The starting design was an antibody Fv seated against a zinc-binding protein from Methanocalculus, with CDR-H2 making most of the contact. Structures and binding outcomes throughout were predicted by computer, and none was measured experimentally.

Target sequence, possibly a single domain: MSYTIITCSGISNTGKLTTRSAALLYQRCAGEIDCCIPATRECEVIDEVLRHTEELLILDGCTDCCALKKIHHLQRRPDHHIIATECGIVKNGMKEPTFSEIEELTAVIQKRIKRG

Starting design: VH: EVQLQQSGPELVKPGASVKVSCKASGYTFTSANLYWVKQNHGESLEWIAYIYPIADVAFYNQKFQGKATVTLDKSSSTAFMHLNSLTSEDSAVYYCARDDDDDDFWGQGTLVTVSA VL: QAVVTQESALTTSPGETVTLTCRSSTGAVANEYTVNWVQEKPDHLFSGLIGVDNNRFPGVPARFSGSLTGDKAVLTITGAQTEDEAIYFCALDDGNHLVFGGGTKLTVL

Backbone model:
Amino acid sequence: MSYTIITCSGISNTGKLTTRSAALLYQRCAGEIDCCIPATRECEVIDEVLRHTEELLILDGCTDCCALKKIHHLQRRPDHHIIATECGIVKNGMKEPTFSEIEELTAVIQKRIKRG
Amino acid sequence: EVQLQQSGPELVKPGASVKVSCKASGYTFTSANLYWVKQNHGESLEWIAYIYPIADVAFYNQKFQGKATVTLDKSSSTAFMHLNSLTSEDSAVYYCARDDDDDDFWGQGTLVTVSA
Amino acid sequence: QAVVTQESALTTSPGETVTLTCRSSTGAVANEYTVNWVQEKPDHLFSGLIGVDNNRFPGVPARFSGSLTGDKAVLTITGAQTEDEAIYFCALDDGNHLVFGGGTKLTVL
């Protein structure tokens, strides 16, 4: 299966974490991850990506769920939804995410993708 | 222990509306997703809507767009489904179900009978 | 929208192995759908059996197993018991829509 990851990509540490973890996964998992795109992109761009999407993973930084709400507006149900703060990562202002946090979130995502 | 307790049977006239409730207990309401199912005469099942309580959003089967509306009350851990403009074809048993990665629990069902 | 097809009824005996099948009108099931299996017992008692990657849900007896074979999903009951008499639904989820099969009524005599 091939995945599109849509990220919250907000300015908080957990929002930045979604961007950084998706980018790392895209580099590591060629052939499994076809596309990573931030939810902040224009609806028309996201719609075009979704037309070619087999599996959709939504990656939100916190329970504000900006990415999920964007996809809900576009009427596409995700195959997976992951929230960084629900995985034990603490929201901490606009600080840069640590390597440990990036590795932790990417591990959660990889486990979810392998399960289907 | 996880439970989904649904409201009791409804007998209503054509053109009326009904509101079915589903009260969750035994888990954190926002930690799992919910969906609604219609069981028709002849025992076939149809998916109505899928709900993300954490974000308070719902995705609908297009067949039920305009017929069904789901809402949540996080403070009472209760989901509601409103069915409008009832006809005899809406007579069915309606279920709420919890969708969790590791488990799937169903409510006891709510009989709705639409009779002239 | 896909039509999901199951056997309408099957009869087995205690101790026998029985297989229930689930097919999509779109042809392929493996790699196209997430498959769930649900049991309905008398008085509208629904219980999940099998979920993602054919994982058995907690409390589901080991005699229930799921598999994907080419164009179909299969529920196998190895050593059926009288309490297994029920209606079994498969649900195919393509990410946008969840579609149930018509259900298989299993009789254990």

Numbering runs sequentially along each chain. Binder residues carry HC (heavy chain) or LC (light chain), and all others belong to the target.

In CDR-H2, HC Y52, HC V57 and HC F59 gathered around the target helix bearing L68 and H72, and the backbone of HC A58 hydrogen-bonded to H72. HC I54 lay against T63, I83 and E86, and HC A55 against C65. The target's loop residue R77 sat against HC Y50 and HC F59, with a salt bridge to LC D93 and a backbone hydrogen bond from LC G95. Elsewhere, HC D102 and LC D53 met R115. This design was the first template, meaning the best so far, on which mutations were made and judged.

Flag on HC Y52F, HC V57L, LC D93P and LC G95S together: possible affinity loss. The design could not be placed reliably on the target. It removed a hydroxyl near L68 and P78, added bulk beside H72, and altered both CDR-L3 partners of R77. Losing the LC D93 salt bridge was a plausible cause, but the mutations could not be separated.

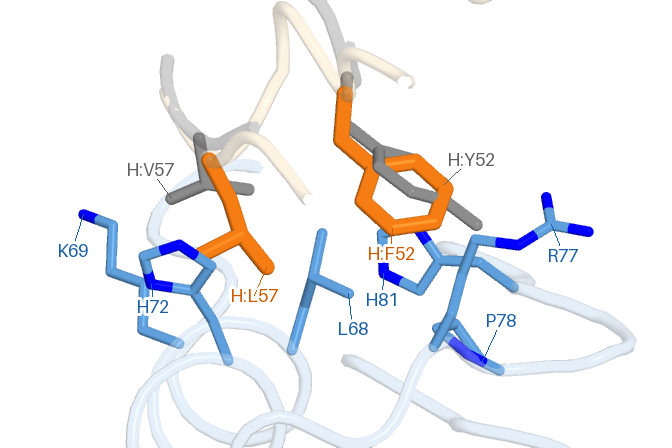
HC Y52F and HC V57L laid onto the template's pose near target L68, H72 and P78, with old side chains gray, new ones orange and target residues blue. The close-ups each come from a single predicted structure, whose polar contacts are dashed; the description keeps to bonds found in a majority of the models.

Looked at LC D53N. Predicted call: little effect on binding. This CDR-L2 aspartate had rested against R115 without a salt bridge, so its charge may have mattered little. The pose of the amide version was uncertain, and the template was kept.

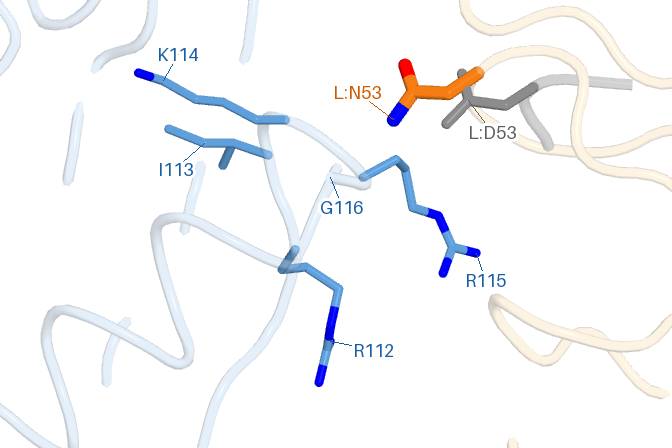
LC D53N beside the target stretch from R112 to G116.

In silico, the HC F59L design's affinity declined relative to the template. The phenyl ring had spanned L68, H72, R76, R77 and P78. No dependable pose emerged with leucine, which is hydrophobic too but probably lacked the broad, flat face needed to cover both helix and loop.

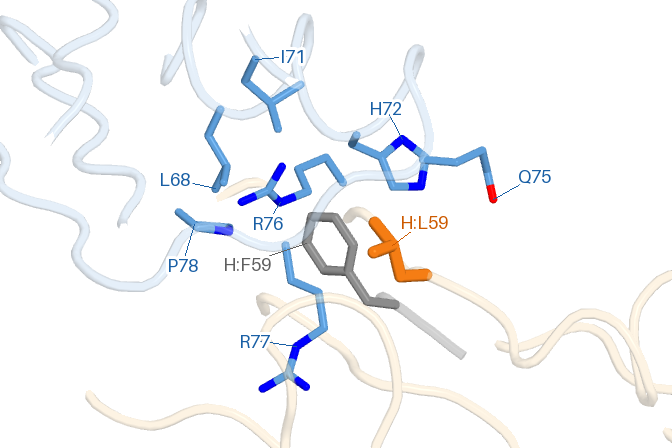
HC F59L among target L68, H72, R76, R77 and P78.

Flag on HC D102A: possibly neutral for affinity. The CDR-H3 salt bridge to R115 disappeared, alanine found no lasting partner, and HC I54 lost touch with E86. Exposed ion pairs often contribute little because water competes for both charges, which may have applied here. The aspartate was retained.

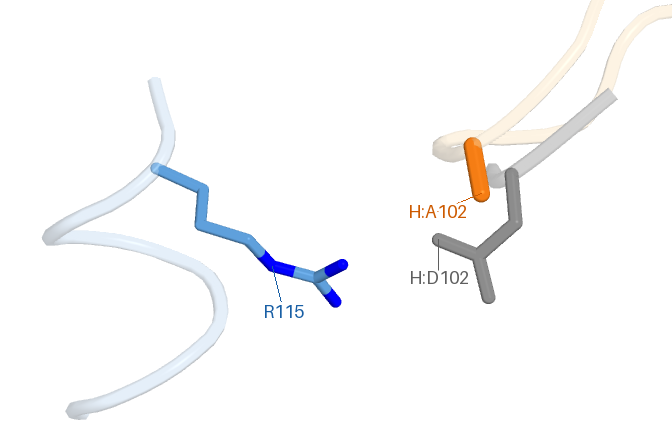
HC D102A opposite target R115.

Looked at LC N96D. Predicted call: reduces binding. This CDR-L3 asparagine had only grazed R76 and R77. An acid beside arginines might have seemed a natural fit, yet the design had no well-defined pose, and the earlier contacts did not explain the loss.

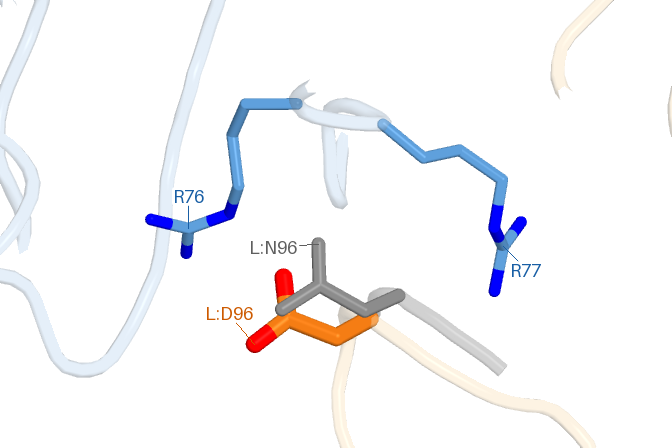
LC N96D near target R76 and R77.

In silico, the LC G95K design's affinity improved over the template. Glycine had offered only a backbone hydrogen bond to R77. Lysine instead formed a salt bridge with E55 and lay against D79, suggesting that a long, positive side chain could reach acidic residues beside the arginine loop. This design became the template.

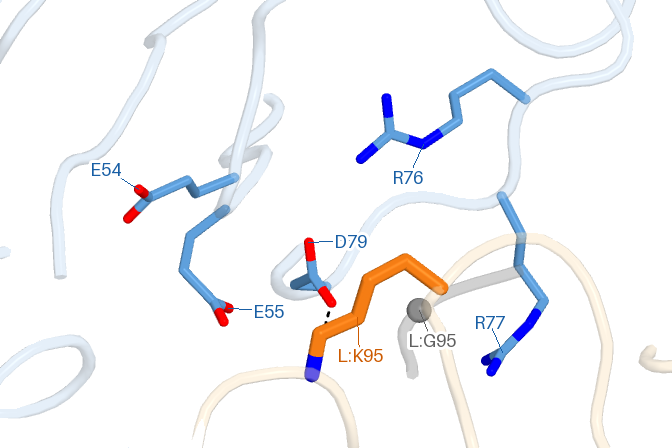
LC G95K with target E54, E55, R77 and D79.

Flag on HC V57S: possible large affinity loss. Valine had nestled against L68 and H72, and with serine the binder no longer settled into a clear position. A small, polar side chain probably left this hydrophobic part of the helix poorly covered.

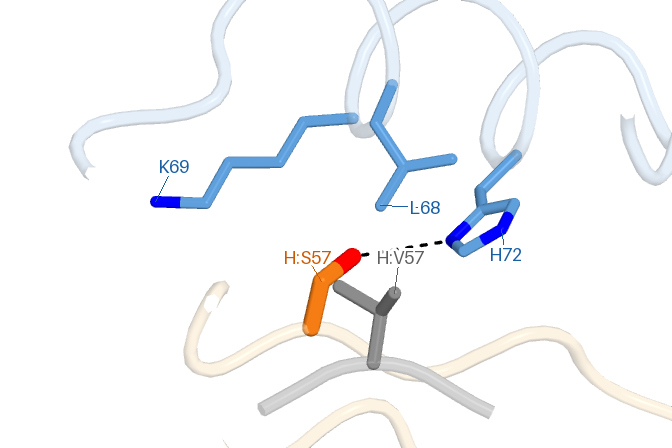
HC V57S facing target L68, K69 and H72.

Looked at HC I54M, HC A58Y, HC F59E and LC K95E together. Predicted call: greatly reduces binding. No trustworthy pose was found. The set put a charge in place of the HC F59 ring and turned the lysine that had paired with E55 into an acid. Either could have hurt, as could the larger or more flexible side chains at HC 58 and HC 54.

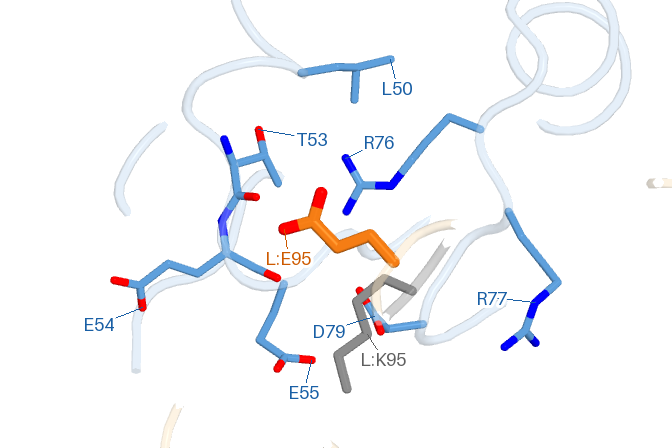
LC K95E laid onto the template's pose near target E54, E55 and D79.

In silico, the affinity of the design combining HC Y52R, HC I54L, HC D102R and LC K95P fell far below the template's. Its placement was unresolved. Arginine replaced both the ring against L68 and P78 and the acid paired with R115, proline removed the charge that had reached E55, and leucine reshaped the contact near I83. No single cause could be assigned.

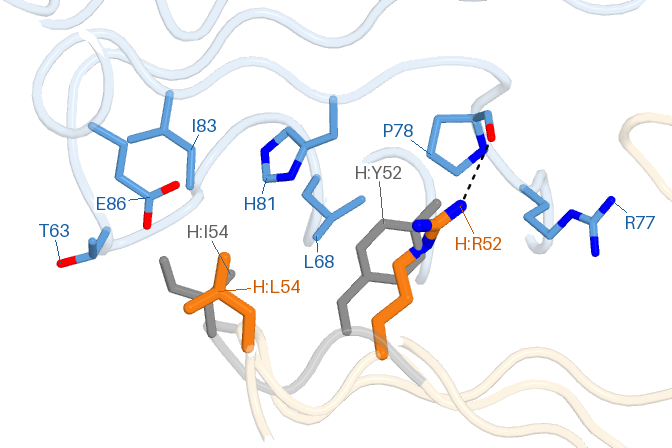
HC Y52R and HC I54L near target T63, L68, P78, I83 and E86.

Flag on LC N96R: possible large affinity gain. In the current template, the asparagine had hydrogen-bonded to R76. Arginine lay against R76 instead, despite their like charges. Contacts shifted elsewhere too: HC Y52 gained R77, HC V57 gained K69, and HC F59 traded P78 for I71, while a salt bridge the template had between HC D101 and R112 was lost.

Arginines can stack through their flat guanidinium groups, so extended contact and a slight reseating of CDR-H2 may have outweighed the repulsion. The short aspartate tried earlier could not have offered that reach. LC R96 was carried forward.

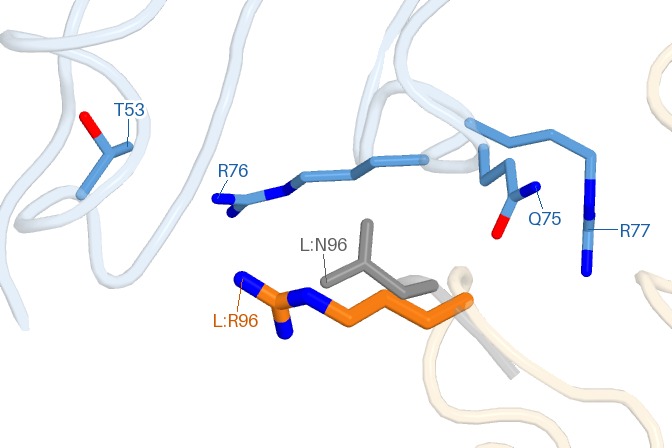
LC N96R alongside target Q75, R76 and R77.

Looked at HC F59L again, now on the template with LC K95 and LC R96. Predicted call: sharply reduces binding. Phenylalanine had touched L68, I71, H72, R76 and R77, whereas leucine reached only Q75 and R77. The lost helix contacts supported the idea that the ring bridged helix and loop.

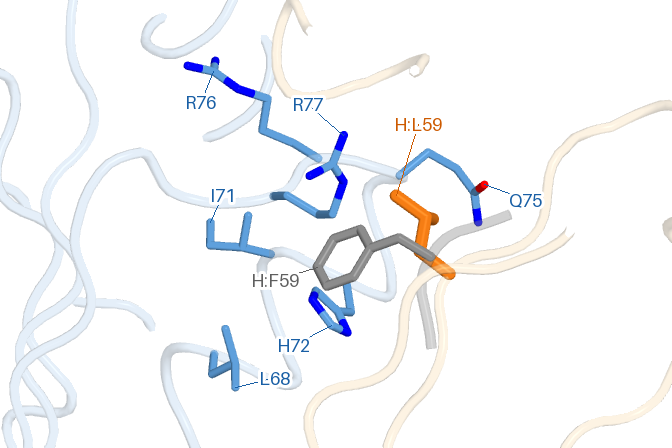
HC F59L with target L68, I71, H72, Q75 and R77.

In silico, the HC F59W design's affinity was on par with the template. Tryptophan kept L68, H72, R76 and R77 and exchanged I71 for Q75. Set against the leucine results, this suggested that an aromatic face mattered and that a larger one added nothing. Phenylalanine stayed.

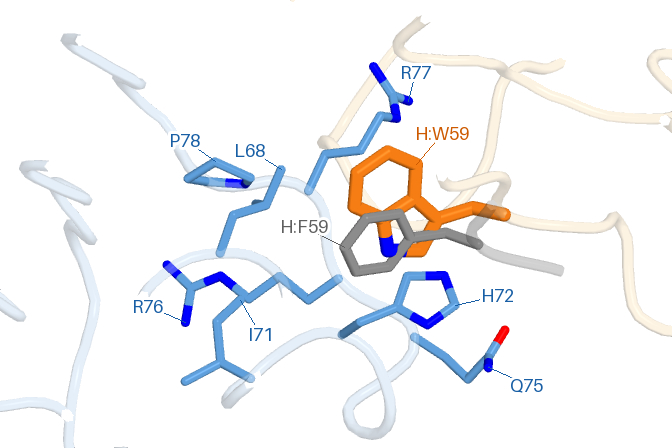
HC F59W among target L68, H72, Q75, R76 and R77.

Flag on LC D93N: possible large affinity loss. Asparagine nearly matches aspartate in shape but lacks the charge for the salt bridge to R77, and the predicted pose became unreliable. Unlike the pair at R115, this one appeared important, perhaps because the surrounding aromatic rings sheltered it from water.

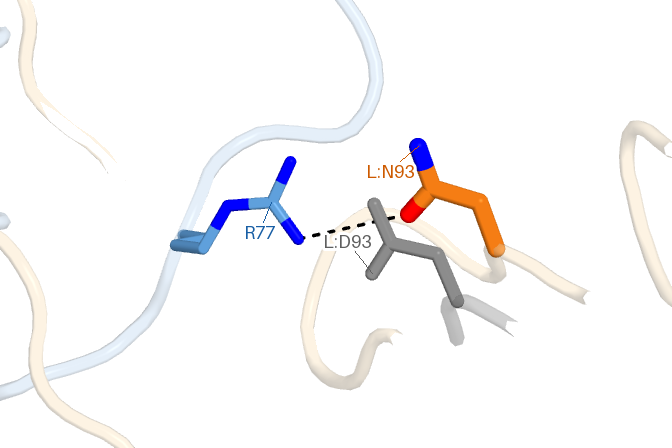
LC D93N opposite target R77.

Looked at HC A58I, HC D104E, LC H97F and LC L98I together. Predicted call: enhances binding. HC A58 had by now only brushed H72, and HC I58 restored the backbone hydrogen bond. LC I98 reached R77, where leucine had made no consistent contact. HC 104 and LC 97 had no stable target partner before or after.

LC K95 also gained R76, and LC R96 hydrogen-bonded to the backbone of L74, while HC F59 lost L68. A closer fit around the arginine loop may have helped, though no mutation could be credited alone. All four entered the template.

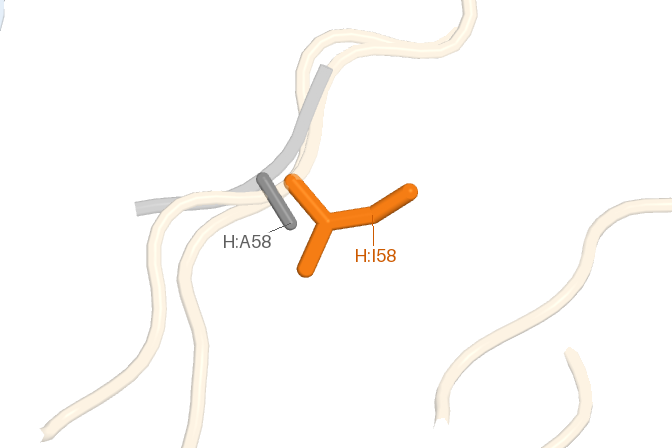
HC A58I, with no target residue close enough to be drawn.

In silico, the design with HC Y50R, LC D53T, LC D93F and LC R96N dropped far below the template in affinity. It yielded no credible pose. R77 lost its acidic partner, and its neighboring tyrosine became another positive charge. The arginine that had met L74 and R76 was also gone, and LC D53 had only skimmed R115 and G116. The result fitted the single mutations at LC 93 and LC 96 without isolating either.

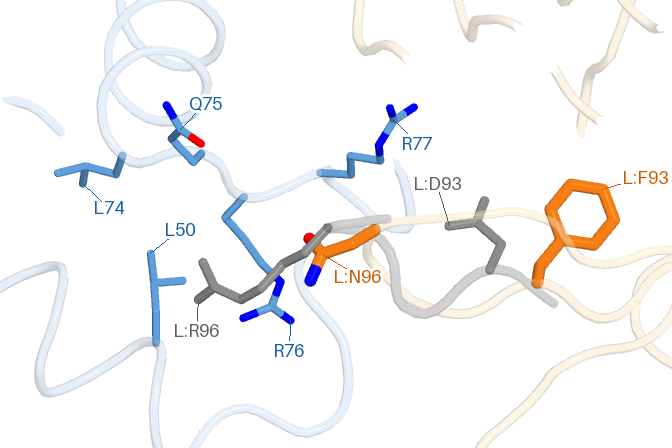
LC R96N and LC D93F near target L74, R76 and R77.

Flag on HC Y50V, HC Y52F, HC F59I and LC K95I together: possible large affinity loss. The binding position was again uncertain. Every mutated residue had touched R77, including LC K95, which now lay along R76, R77 and D79 and shared a backbone-to-backbone hydrogen bond with R77. Swapping rings and a long lysine for branched aliphatic side chains probably dismantled the cradle around that arginine.

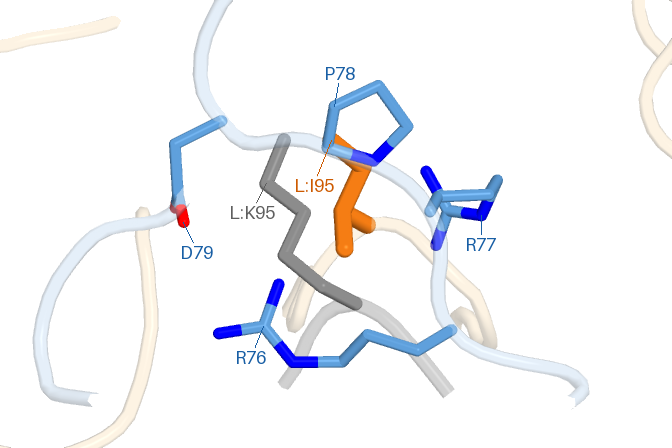
LC K95I laid onto the template's pose by target R76, R77, P78 and D79.

Looked at HC D100E, LC K95G, LC R96Y and LC I98W together. Predicted call: greatly reduces binding. The binder adopted a different pose. LC G95 made a backbone hydrogen bond to R20, LC Y96 lay against T19 and P38, and LC W98 kept no contact with R77. HC 100 remained without a regular partner. Changing so much of CDR-L3 likely released the arginine loop, and the new contacts did not compensate.

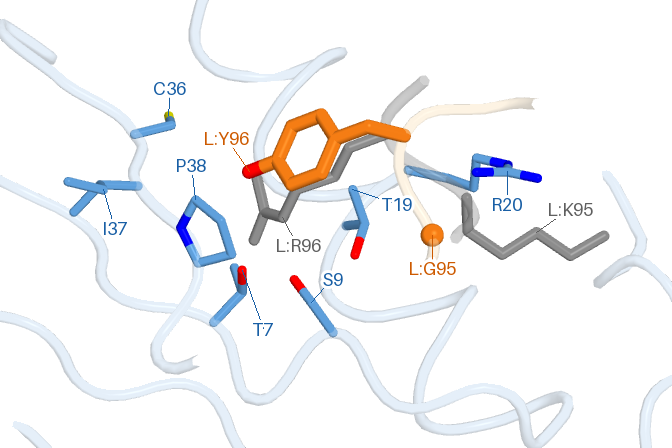
LC R96Y and LC K95G, with the old binder laid onto the new pose, near target T19, R20 and P38.

The best design overall carried HC A58I, HC D104E, LC G95K, LC N96R, LC H97F and LC L98I. It was predicted to bind far better than the starting design, with a confidently modelled interface.

Final design: VH: EVQLQQSGPELVKPGASVKVSCKASGYTFTSANLYWVKQNHGESLEWIAYIYPIADVIFYNQKFQGKATVTLDKSSSTAFMHLNSLTSEDSAVYYCARDDDDDEFWGQGTLVTVSA VL: QAVVTQESALTTSPGETVTLTCRSSTGAVANEYTVNWVQEKPDHLFSGLIGVDNNRFPGVPARFSGSLTGDKAVLTITGAQTEDEAIYFCALDDKRFIVFGGGTKLTVL

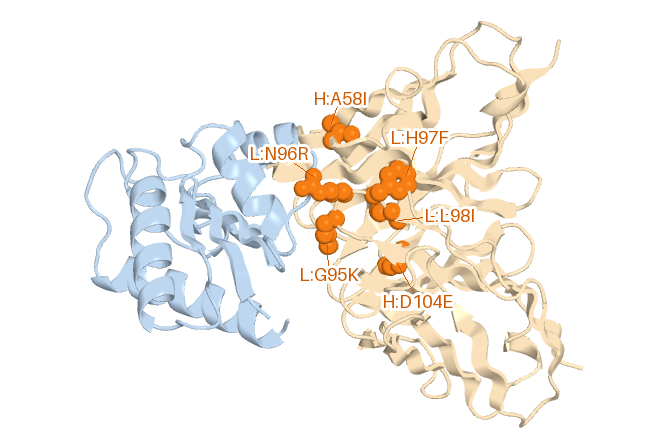
The whole final complex, with the target pale blue, the binder pale orange and side chains that differ from the start as orange spheres.

The predictions favored a binder that enclosed the target's R77 while covering the helix at L68 and H72. That meant an acid at LC 93, a phenylalanine or tryptophan at HC 59, and a compact hydrophobic residue such as valine at HC 57. Long, basic side chains were favored at LC 95 and LC 96 despite the nearby arginines. Their reach along the loop may have mattered more than charge pairing, since the LC K95 salt bridge to E55 was absent from the final interface.

Tyrosines at HC 50 and HC 52 and isoleucines at HC 54, HC 58 and LC 98 also lined the site, though none was tested alone. The contacts with R115 looked dispensable when changed singly. The predictions argued against neutralizing LC 93, an aliphatic residue at HC 59, a small polar one at HC 57, an acid at LC 96, and stripping several partners from R77 at once.